# Nanobody substitutions against a SnoaL-like domain-containing protein

The nanobody covers a surface of the target, a SnoaL-like domain-containing protein from Actinomycetes, made up of a helix, neighboring strands and nearby loops. All structures and binding effects described here are computed predictions, not experimental measurements.

Target sequence: MTITDIPTELHFEVELFYARQQHLLDGGDIPGFTAAFTEDAVFAVRPAALLTGRQAIGEAMSGLVARFAADGITRHHWFGMRHLTHTADGALRVVYYAMVSHTAADGSVTREPSSVVVDELVRAGDGGLLVASRTITPDTVPG

Starting nanobody sequence: EVQLVESGGGLVQAGGSLRLSCVASGIKSGIVLMAWYRQPPGNERDWVATIWGKTIQYADSVKGRFTVSRDNAKNTLYLQMNSLEPEDTATYYCWDWGLNIWGQGTLVTVSS

A model of the two together, with the target as the first chain:
């Protein structure tokens, strides 16, 4: 399986998928965000956290969204530099860079440290993309 | 400036208990996801436990002996360590996921 086998149309499909998913999360639509994962999806924040299943993912994200909303902090996820490959079992592996901006009520801006994210995407029965696994490794974590 | 400050470390006999605290200062908002790590002398930093919303996860080596809790009003994360063993000797660090920052650490020494 090589990276040169990815059609341009698939690249655009993947781009639209990520834009939709992250707009849902940043807009506070947790059910919409979690619907983009498989039922048994794995969500890992290396090295410290591992969630399994839509329910666990939704509960964790609901806590984050509620906390930042209560503090008047706007978060936007910035995903880029997506590198797509097919896996041997027919999934799509996506490696990308992620940053999250924080804008406070007074207009000041900070950010979370940059991360490398590895997703495995699979097809649902209707042909739509779903995240089967997401692994986030912040640049500040050795290894 | 945001800082994490660990405290509560010290010398304890095997079988004993300690409670570590991690106080977050300079944060405009509460703590959502944090973790405890430890670095034994001469070794790499190892994950101990994570709290994320209602989810608490422990390394196998500490399950049943260590308990994490959080006081959001005080921006404080706790690590209750019971049934301590000499292998638990390490510098213990807290880590905040949202800001990706570390504390300076607190030393725990467990003597036999």
């Amino acid at each position: 399986m090589t990276i040169t086998d990815i059609p341009t149309e698939l690249h655009f499909e993947v781009e639209l998928f990520y834009a939709r998913q992250q707009h849902l999360l940043d807009g506070g639509d947790i059910p919409g965000f979690t619907a983009a994962f498989t039922e048994d999806a794995v969500f890992a924040v290396r090295p410290a956290a591992l969630l399994t299943g839509r329910q666990a993912i939704g509960e964790a994200m609901s806590g984050l969204v509620a906390r930042f909303a209560a503090d008047g902090i706007t978060r936007h996820h910035w995903f880029g530099m997506r590198h797509l490959t097919h896996t041997a079992d027919g999934a799509l592996r996506v490696v990308y860079y992620a940053m999250v901006s924080h804008t406070a009520a007074d207009g000041s801006v900070t950010r979370e440290p940059s991360s490398v994210v590895v997703d495995e995407l699979v097809r649902a029965g209707d042909g739509g993309l779903l995240v089967a696994s997401r692994t986030i490794t912040p640049d500040t974590v050795p290894g | 400036e945001v800082q994490l400050v660990e405290s509560g470390g010290g010398l304890v006999q095997a079988g004993g208990s300690l409670r570590l605290s991690c106080v977050a200062s300079g944060i405009k908002s509460g703590i959502v996801l944090m973790a405890w790590y430890r670095q034994p002398p001469g070794n790499e930093r190892d994950w101990v436990a994570t709290i994320w919303g209602k989810t608490i996860q422990y390394a196998d080596s500490v399950k049943g002996r260590f308990t994490v809790s959080r006081d959001n009003a005080k921006n404080t994360l706790y690590l209750q360590m019971n049934s301590l063993e000499p292998e638990d000797t390490a510098t213990y660090y807290c880590w905040d996921w949202g800001l990706n920052i570390w504390g300076q650490g607190t030393l725990v020494t467990v003597s036999s």

Residues are numbered sequentially along each chain, with no antibody numbering scheme. Each candidate is built on the running best and compared with it, beginning with the starting nanobody. Substitutions are always in the binder.

Candidate 1. Within the binder, the Thr50Arg/Trp95Val change greatly decreases predicted affinity for the target. Beforehand, Thr50 in CDR2 hydrogen-bonds to the backbone of target Ala48, and both it and Trp95 in CDR3 rest against that residue. The altered binder cannot be placed reliably, so its contacts are unknown. The starting design remains the running best.

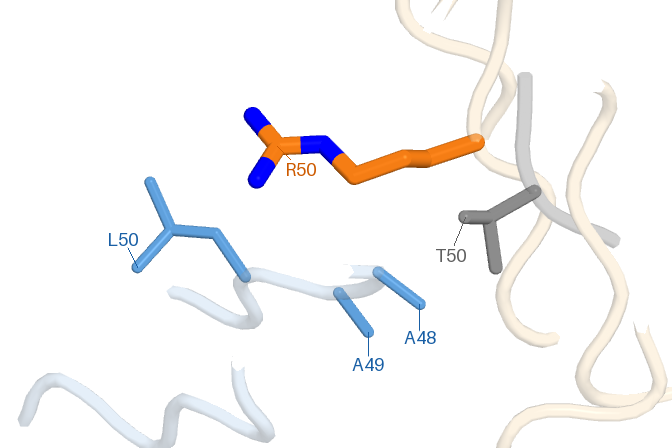
Thr50Arg near target Ala48, Ala49 and Leu50, with the old side chain in gray, the new one in orange and target residues in blue. In every panel, a dashed line is a polar contact in that particular model; the text counts only contacts that most of the models share.

Candidate 2. Given Trp95Met/Gly98Arg, the model expects sharply diminished binding. These CDR3 substitutions remove the ring lying against target Ala48 and put a long, charged side chain where glycine grazes target Glu112. No dependable binding arrangement emerges to show which matters more, and neither is kept.

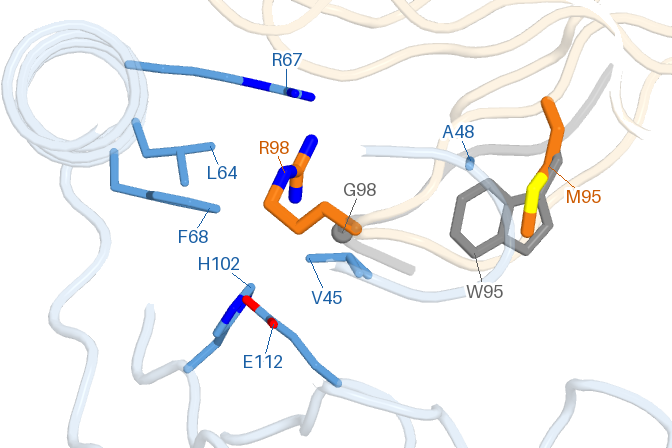
Trp95Met/Gly98Arg, with target residues including Ala48, Phe68 and Glu112.

Candidate 3. Gln57Asn/Gly98Pro is predicted to favor binding to the target. In CDR3, Pro98 packs against target Phe68 and Glu112, where glycine offered little, and its ring may also stiffen the loop. In CDR2, Asn57 loses the glutamine's hydrogen bond to the backbone of target Leu50. The whole binder shifts, so the gain need not be local. This becomes the running best.

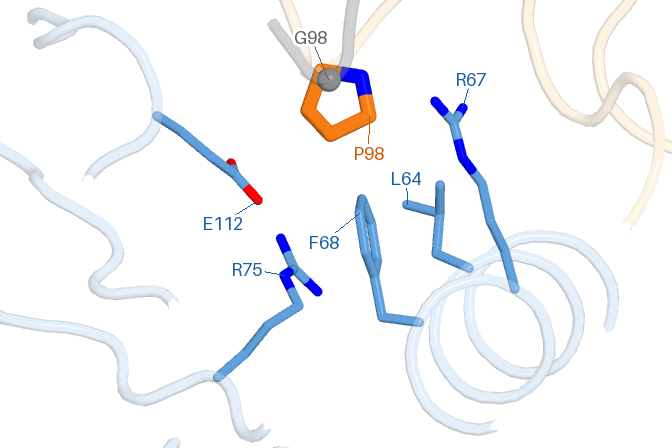
Gly98Pro, with target residues including Arg67, Phe68 and Glu112.

Candidate 4. Bearing Ser29Gly/Trp52Phe, the binder is expected to bind more strongly. In CDR1, Gly29 gives up the serine's packing on target Arg67 and only skims the helix. In CDR2, Phe52 occupies much the same hydrophobic patch as tryptophan, keeping target Phe43, Ala49, Leu51, Ala60 and Met61 while exchanging Val45 for Leu64. The contacts do not clearly explain the gain. Both substitutions carry forward.

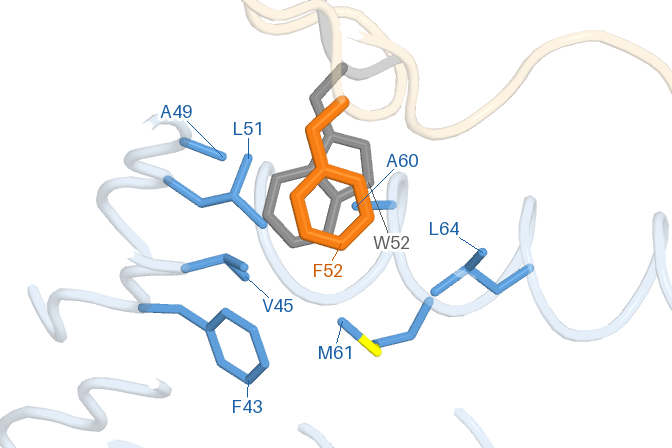
Trp52Phe among target Phe43, Val45, Ala49, Leu51, Ala60, Met61 and Leu64.

Candidate 5. For this binder, Leu33Phe/Trp95Tyr helps predicted binding. Leu33 in CDR1 hardly reaches target Ala49, whereas phenylalanine sits against both Ala49 and Val45, plausibly filling nonpolar space. Tyr95 meets target Pro142 where tryptophan had come to lie on Val141. Elsewhere, binder Trp97 gains target Ala48 and Pro142, and binder Leu99 gains target Phe68. The pair joins the running best.

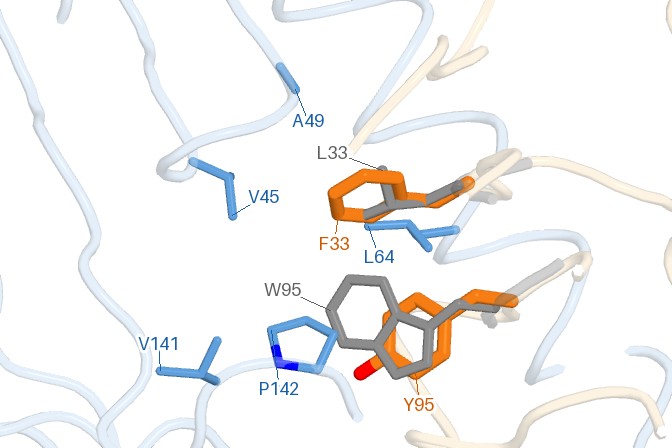
Leu33Phe/Trp95Tyr, with target Val45, Ala49, Leu64, Val141 and Pro142.

Candidate 6. The Tyr95Trp/Trp97Tyr change leaves computed affinity about the same. Either ring at binder position 95 reaches target Pro142. The smaller Tyr97 holds target Val45 and Pro138 but lets go of Pro47, Ala48 and Pro142, suggesting that some of the tryptophan's reach is dispensable. The running best is unchanged.

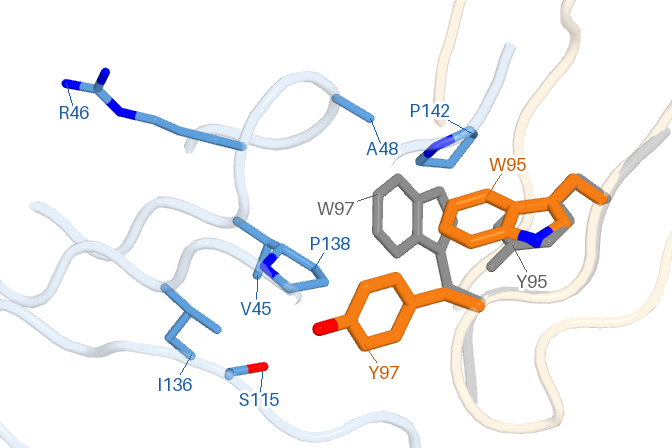
Tyr95Trp/Trp97Tyr, with target residues including Val45, Ala48, Pro138 and Pro142.

Candidate 7. Given Gly30Ala/Gly53Ile, the model expects diminished binding. Ala30 in CDR1, like glycine, only brushes target Arg67. Ile53 in CDR2 adds packing on target Glu59, Ala60 and Gly63, and binder Lys54 forms a salt bridge with that glutamate. However, binder Phe52 loses target Ala49 and Met61, so the added bulk may unseat the neighboring ring. Both glycines stay.

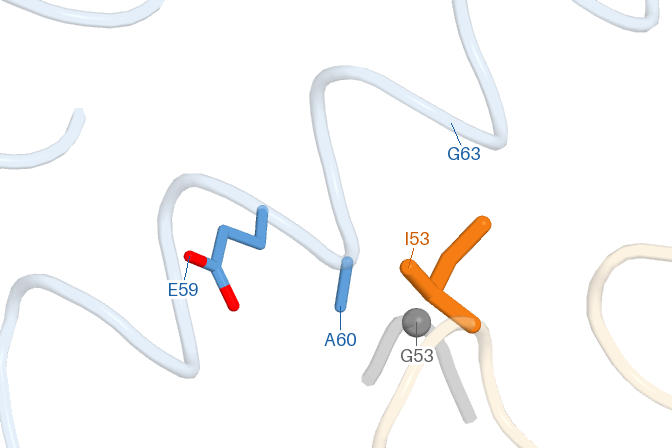
Gly53Ile beside target Glu59, Ala60 and Gly63.

Candidate 8. Gly29Ser/Thr55Lys disfavors binding in the prediction. Ser29 packs on target Arg67 and hydrogen-bonds to its backbone, while Lys55 in CDR2 keeps the threonine's contact with target Leu51. The cost may lie elsewhere, since binder Asn57 stops packing on target Ala49 and binder Leu99 leaves target Phe68. Neither substitution is retained.

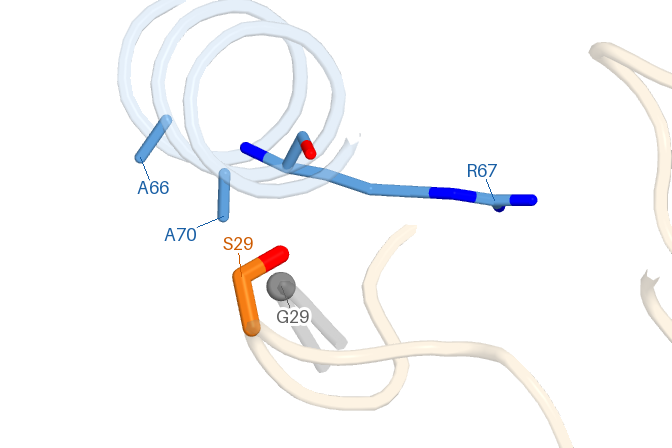
Gly29Ser beside target Ala66, Arg67 and Ala70.

Candidate 9. Bearing Phe33Ala/Tyr95Trp, the binder is predicted to bind less strongly. Ala33 loses the ring's packing on target Val45 and Ala49, while Trp95 still meets target Pro142. Because Tyr95Trp is tolerated in candidate 6, the missing phenyl ring is the likelier cause, though neither substitution is tested alone. The running best stands.

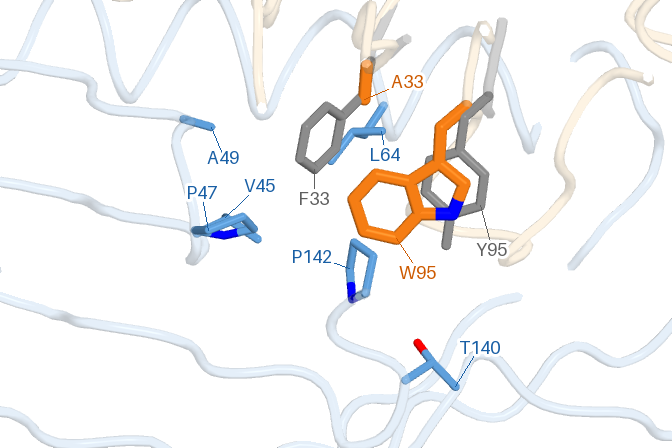
Phe33Ala/Tyr95Trp, with target residues including Val45, Ala49 and Pro142.

Candidate 10. For this binder, Phe52Trp/Tyr95Arg is modelled as roughly binding-neutral. Trp52 retains the phenylalanine's partners, adds target Phe43 and Val45, and hydrogen-bonds to the backbone of target Ala60. Arg95 leaves target Pro142 and scarcely reaches Thr140. A gain may offset a loss, or both changes may matter little. The pair is not adopted.

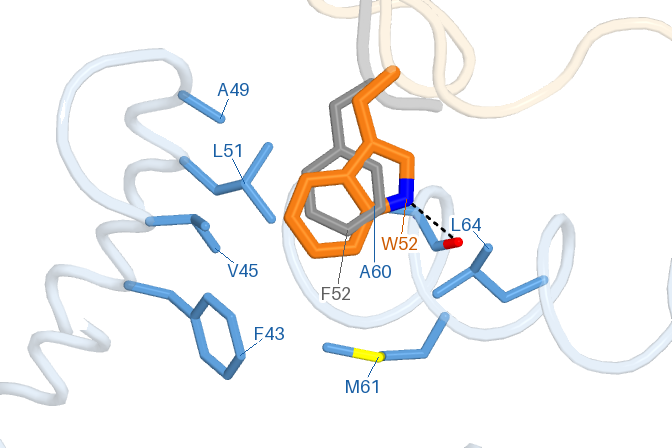
Phe52Trp, with target residues including Phe43, Val45, Ala60 and Leu64.

Candidate 11. The Gly29Pro/Phe33Tyr change greatly decreases the binder's predicted affinity. Pro29 has no stable contact with the target, and Tyr33 keeps target Val45 but loses Ala49. Binder Thr50 also loses both its hydrogen bond and its packing with target Ala48. Proline may distort CDR1, or the tyrosine hydroxyl may sit poorly on a nonpolar surface. Both are discarded.

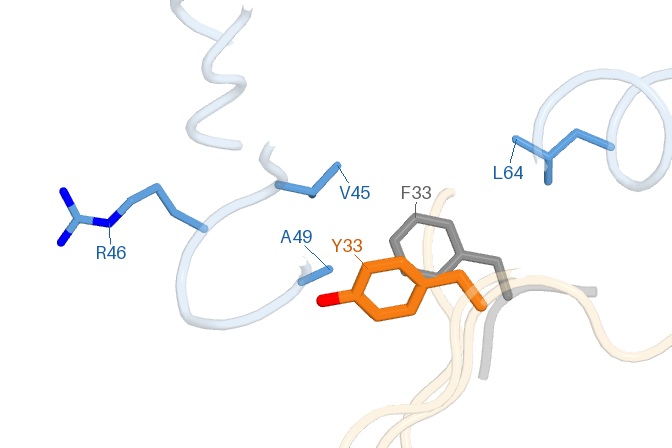
Phe33Tyr near target Val45, Arg46, Ala49 and Leu64.

Candidate 12. Given Ile27Asp/Gly29Ala, binding is expected to diminish. In CDR1, Asp27 replaces packing on target Arg67 with a salt bridge, and Ala29 leans on the same arginine. Between them, binder Lys28 loses its contact with target Ala70 and its backbone hydrogen bond to target Asp71. The new charge pair may not repay that disturbance of the loop, and the running best is kept.

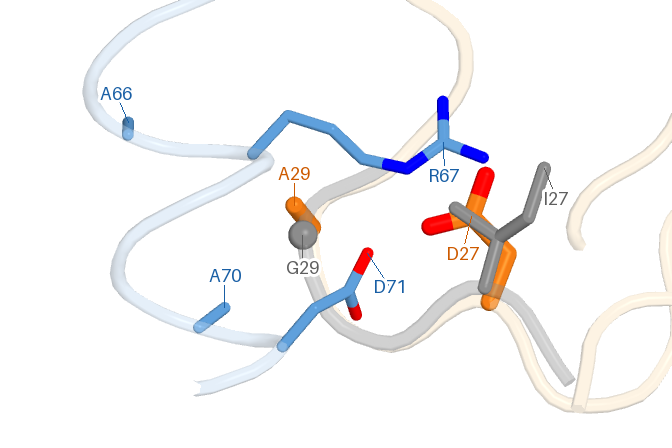
Ile27Asp/Gly29Ala beside target Ala66, Arg67, Ala70 and Asp71.

Candidate 13. Lys28Ile/Trp97Tyr has an essentially neutral influence on predicted binding. Ile28 in CDR1 preserves the packing on target Ala70 and the hydrogen bond to target Asp71, which uses the binder's backbone and so needs no lysine. Tyr97 makes only glancing contact with target Pro47, Ala48 and Pro142. The contacts do not explain why losing the tryptophan's broad packing costs so little. Neither substitution carries forward.

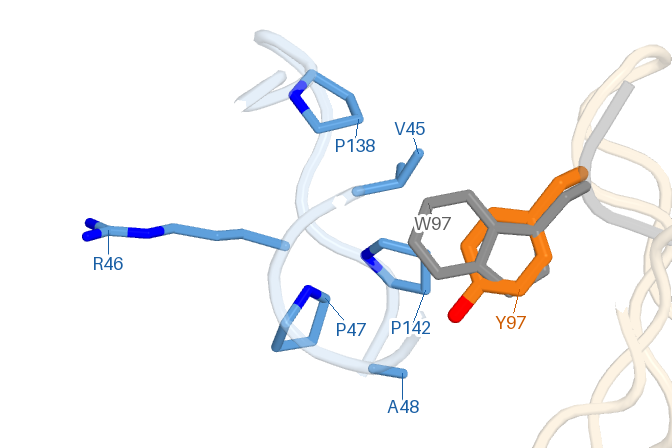
Trp97Tyr, with target residues including Val45, Pro47, Ala48, Pro138 and Pro142.

Candidate 14. Bearing Phe33Trp/Thr50Leu, the binder binds less strongly in the model. Trp33 keeps target Val45 but trades Ala49 for Leu64. Leu50 lies against target Ala48 and Ala49, yet has no hydroxyl to maintain the threonine's hydrogen bond. Binder Phe52, Asn57 and Trp97 all lose packing on this alanine stretch, which suggests crowding by the larger side chains. The pair is dropped.

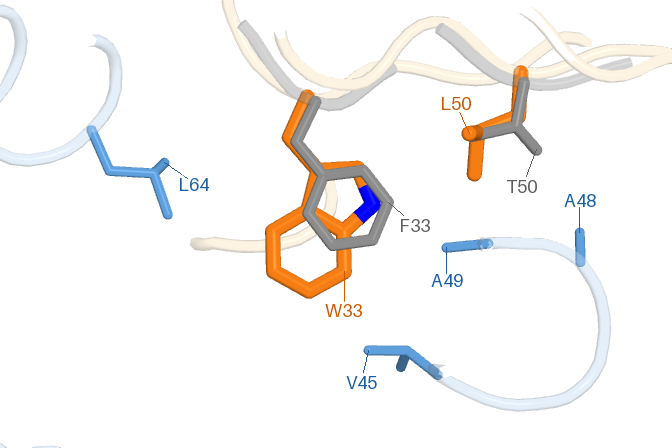
Phe33Trp/Thr50Leu, with target Val45, Ala48, Ala49 and Leu64.

Candidate 15. For this binder, Gly53Met/Pro98Asp is predicted to hinder binding. Asp98 still touches target Phe68 but brings a negative charge close to target Glu112, where repulsion is likely. Met53 packs on target Glu59, Ala60 and Gly63, and binder Phe52 loses target Ala49, as happens with isoleucine in candidate 7. Either substitution could be responsible, and the running best stays.

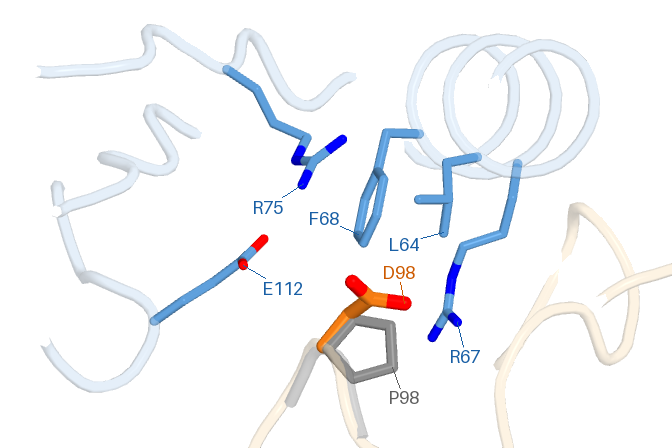
Pro98Asp, with target residues including Phe68, Arg75 and Glu112.

Candidate 16. Within CDR2, the Phe52Ile/Asn57Tyr change greatly decreases computed affinity. Ile52 reaches target Leu51 and Ala60 but loses Ala49, Met61 and Leu64. In the running best, Asn57 packs on target Ala49 and Leu50 and hydrogen-bonds to the Leu50 backbone, whereas Tyr57 merely grazes that strand. The binder shifts, plausibly because hydrophobic and polar anchors weaken together. Neither substitution is kept.

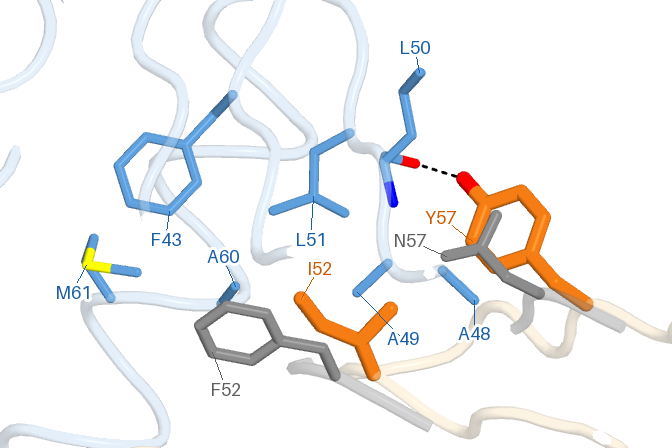
Phe52Ile/Asn57Tyr, with target residues including Ala49, Leu50, Leu51, Ala60 and Met61.

Candidate 17. Given Ile27Leu/Asn57Arg, the model expects weaker binding. Leu27 rests on target Arg67 just as isoleucine does. Arg57 still touches target Leu50, but its hydrogen bond goes to the backbone of target Pro47, and packing on Ala49 disappears. The long arginine may fit the strand less well than asparagine, although its effect is not isolated. The running best is unchanged.

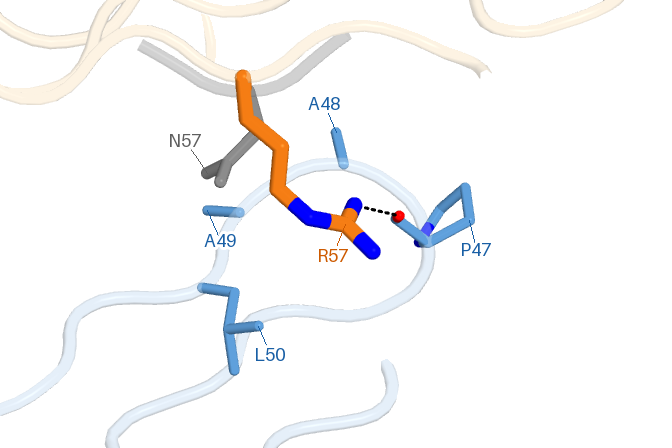
Asn57Arg beside target Pro47, Ala48, Ala49 and Leu50.

The best design overall is candidate 5, which carries Ser29Gly/Leu33Phe/Trp52Phe/Gln57Asn/Trp95Tyr/Gly98Pro. It is predicted to bind far better than the starting nanobody, and its interface is modelled with confidence.

Final sequence: EVQLVESGGGLVQAGGSLRLSCVASGIKGGIVFMAWYRQPPGNERDWVATIFGKTINYADSVKGRFTVSRDNAKNTLYLQMNSLEPEDTATYYCYDWPLNIWGQGTLVTVSS

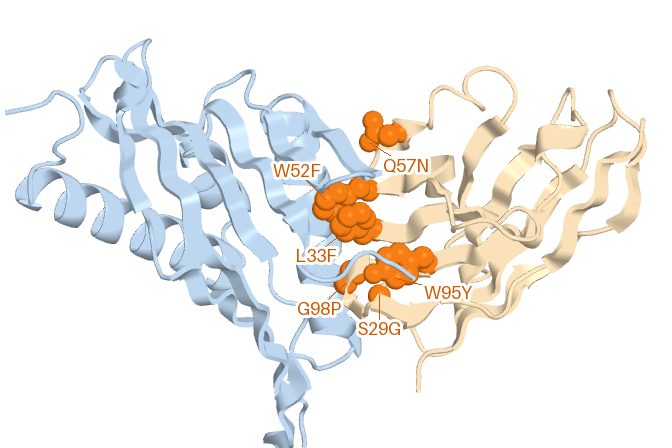
The whole final complex, with the target in pale blue, the binder in pale orange and side chains that differ from the start as orange spheres.

The predictions favor a binder that covers this target's nonpolar surface with aromatic rings, although paired substitutions make each positional preference an inference. Binder Phe52 spans the strand and helix at target Ala49, Leu51, Ala60, Met61 and Leu64, and tryptophan appears workable there too. Binder Phe33 covers target Val45 and Ala49, and candidates that replace it with alanine, tyrosine or tryptophan all fare worse. Beside these rings, the small polar side chains of binder Thr50 and Asn57 suit hydrogen bonding to the target backbone at Ala48 and Leu50.

In CDR3, Pro98 and Leu99 cover target Phe68, while Tyr95 and Trp97 meet target Pro142 and appear more tolerant of change. Target Arg67 is held by packing from binder Ile27 and Val32 and by a salt bridge from binder Asp96. The predictions favor keeping glycine at binder positions 29 and 53, and avoiding bulky residues at 50 and 57, loss of the ring at 33 or 52, and charge at 98. An added salt bridge or hydrogen bond at the edge offers no predicted advantage in candidates that also lose established packing.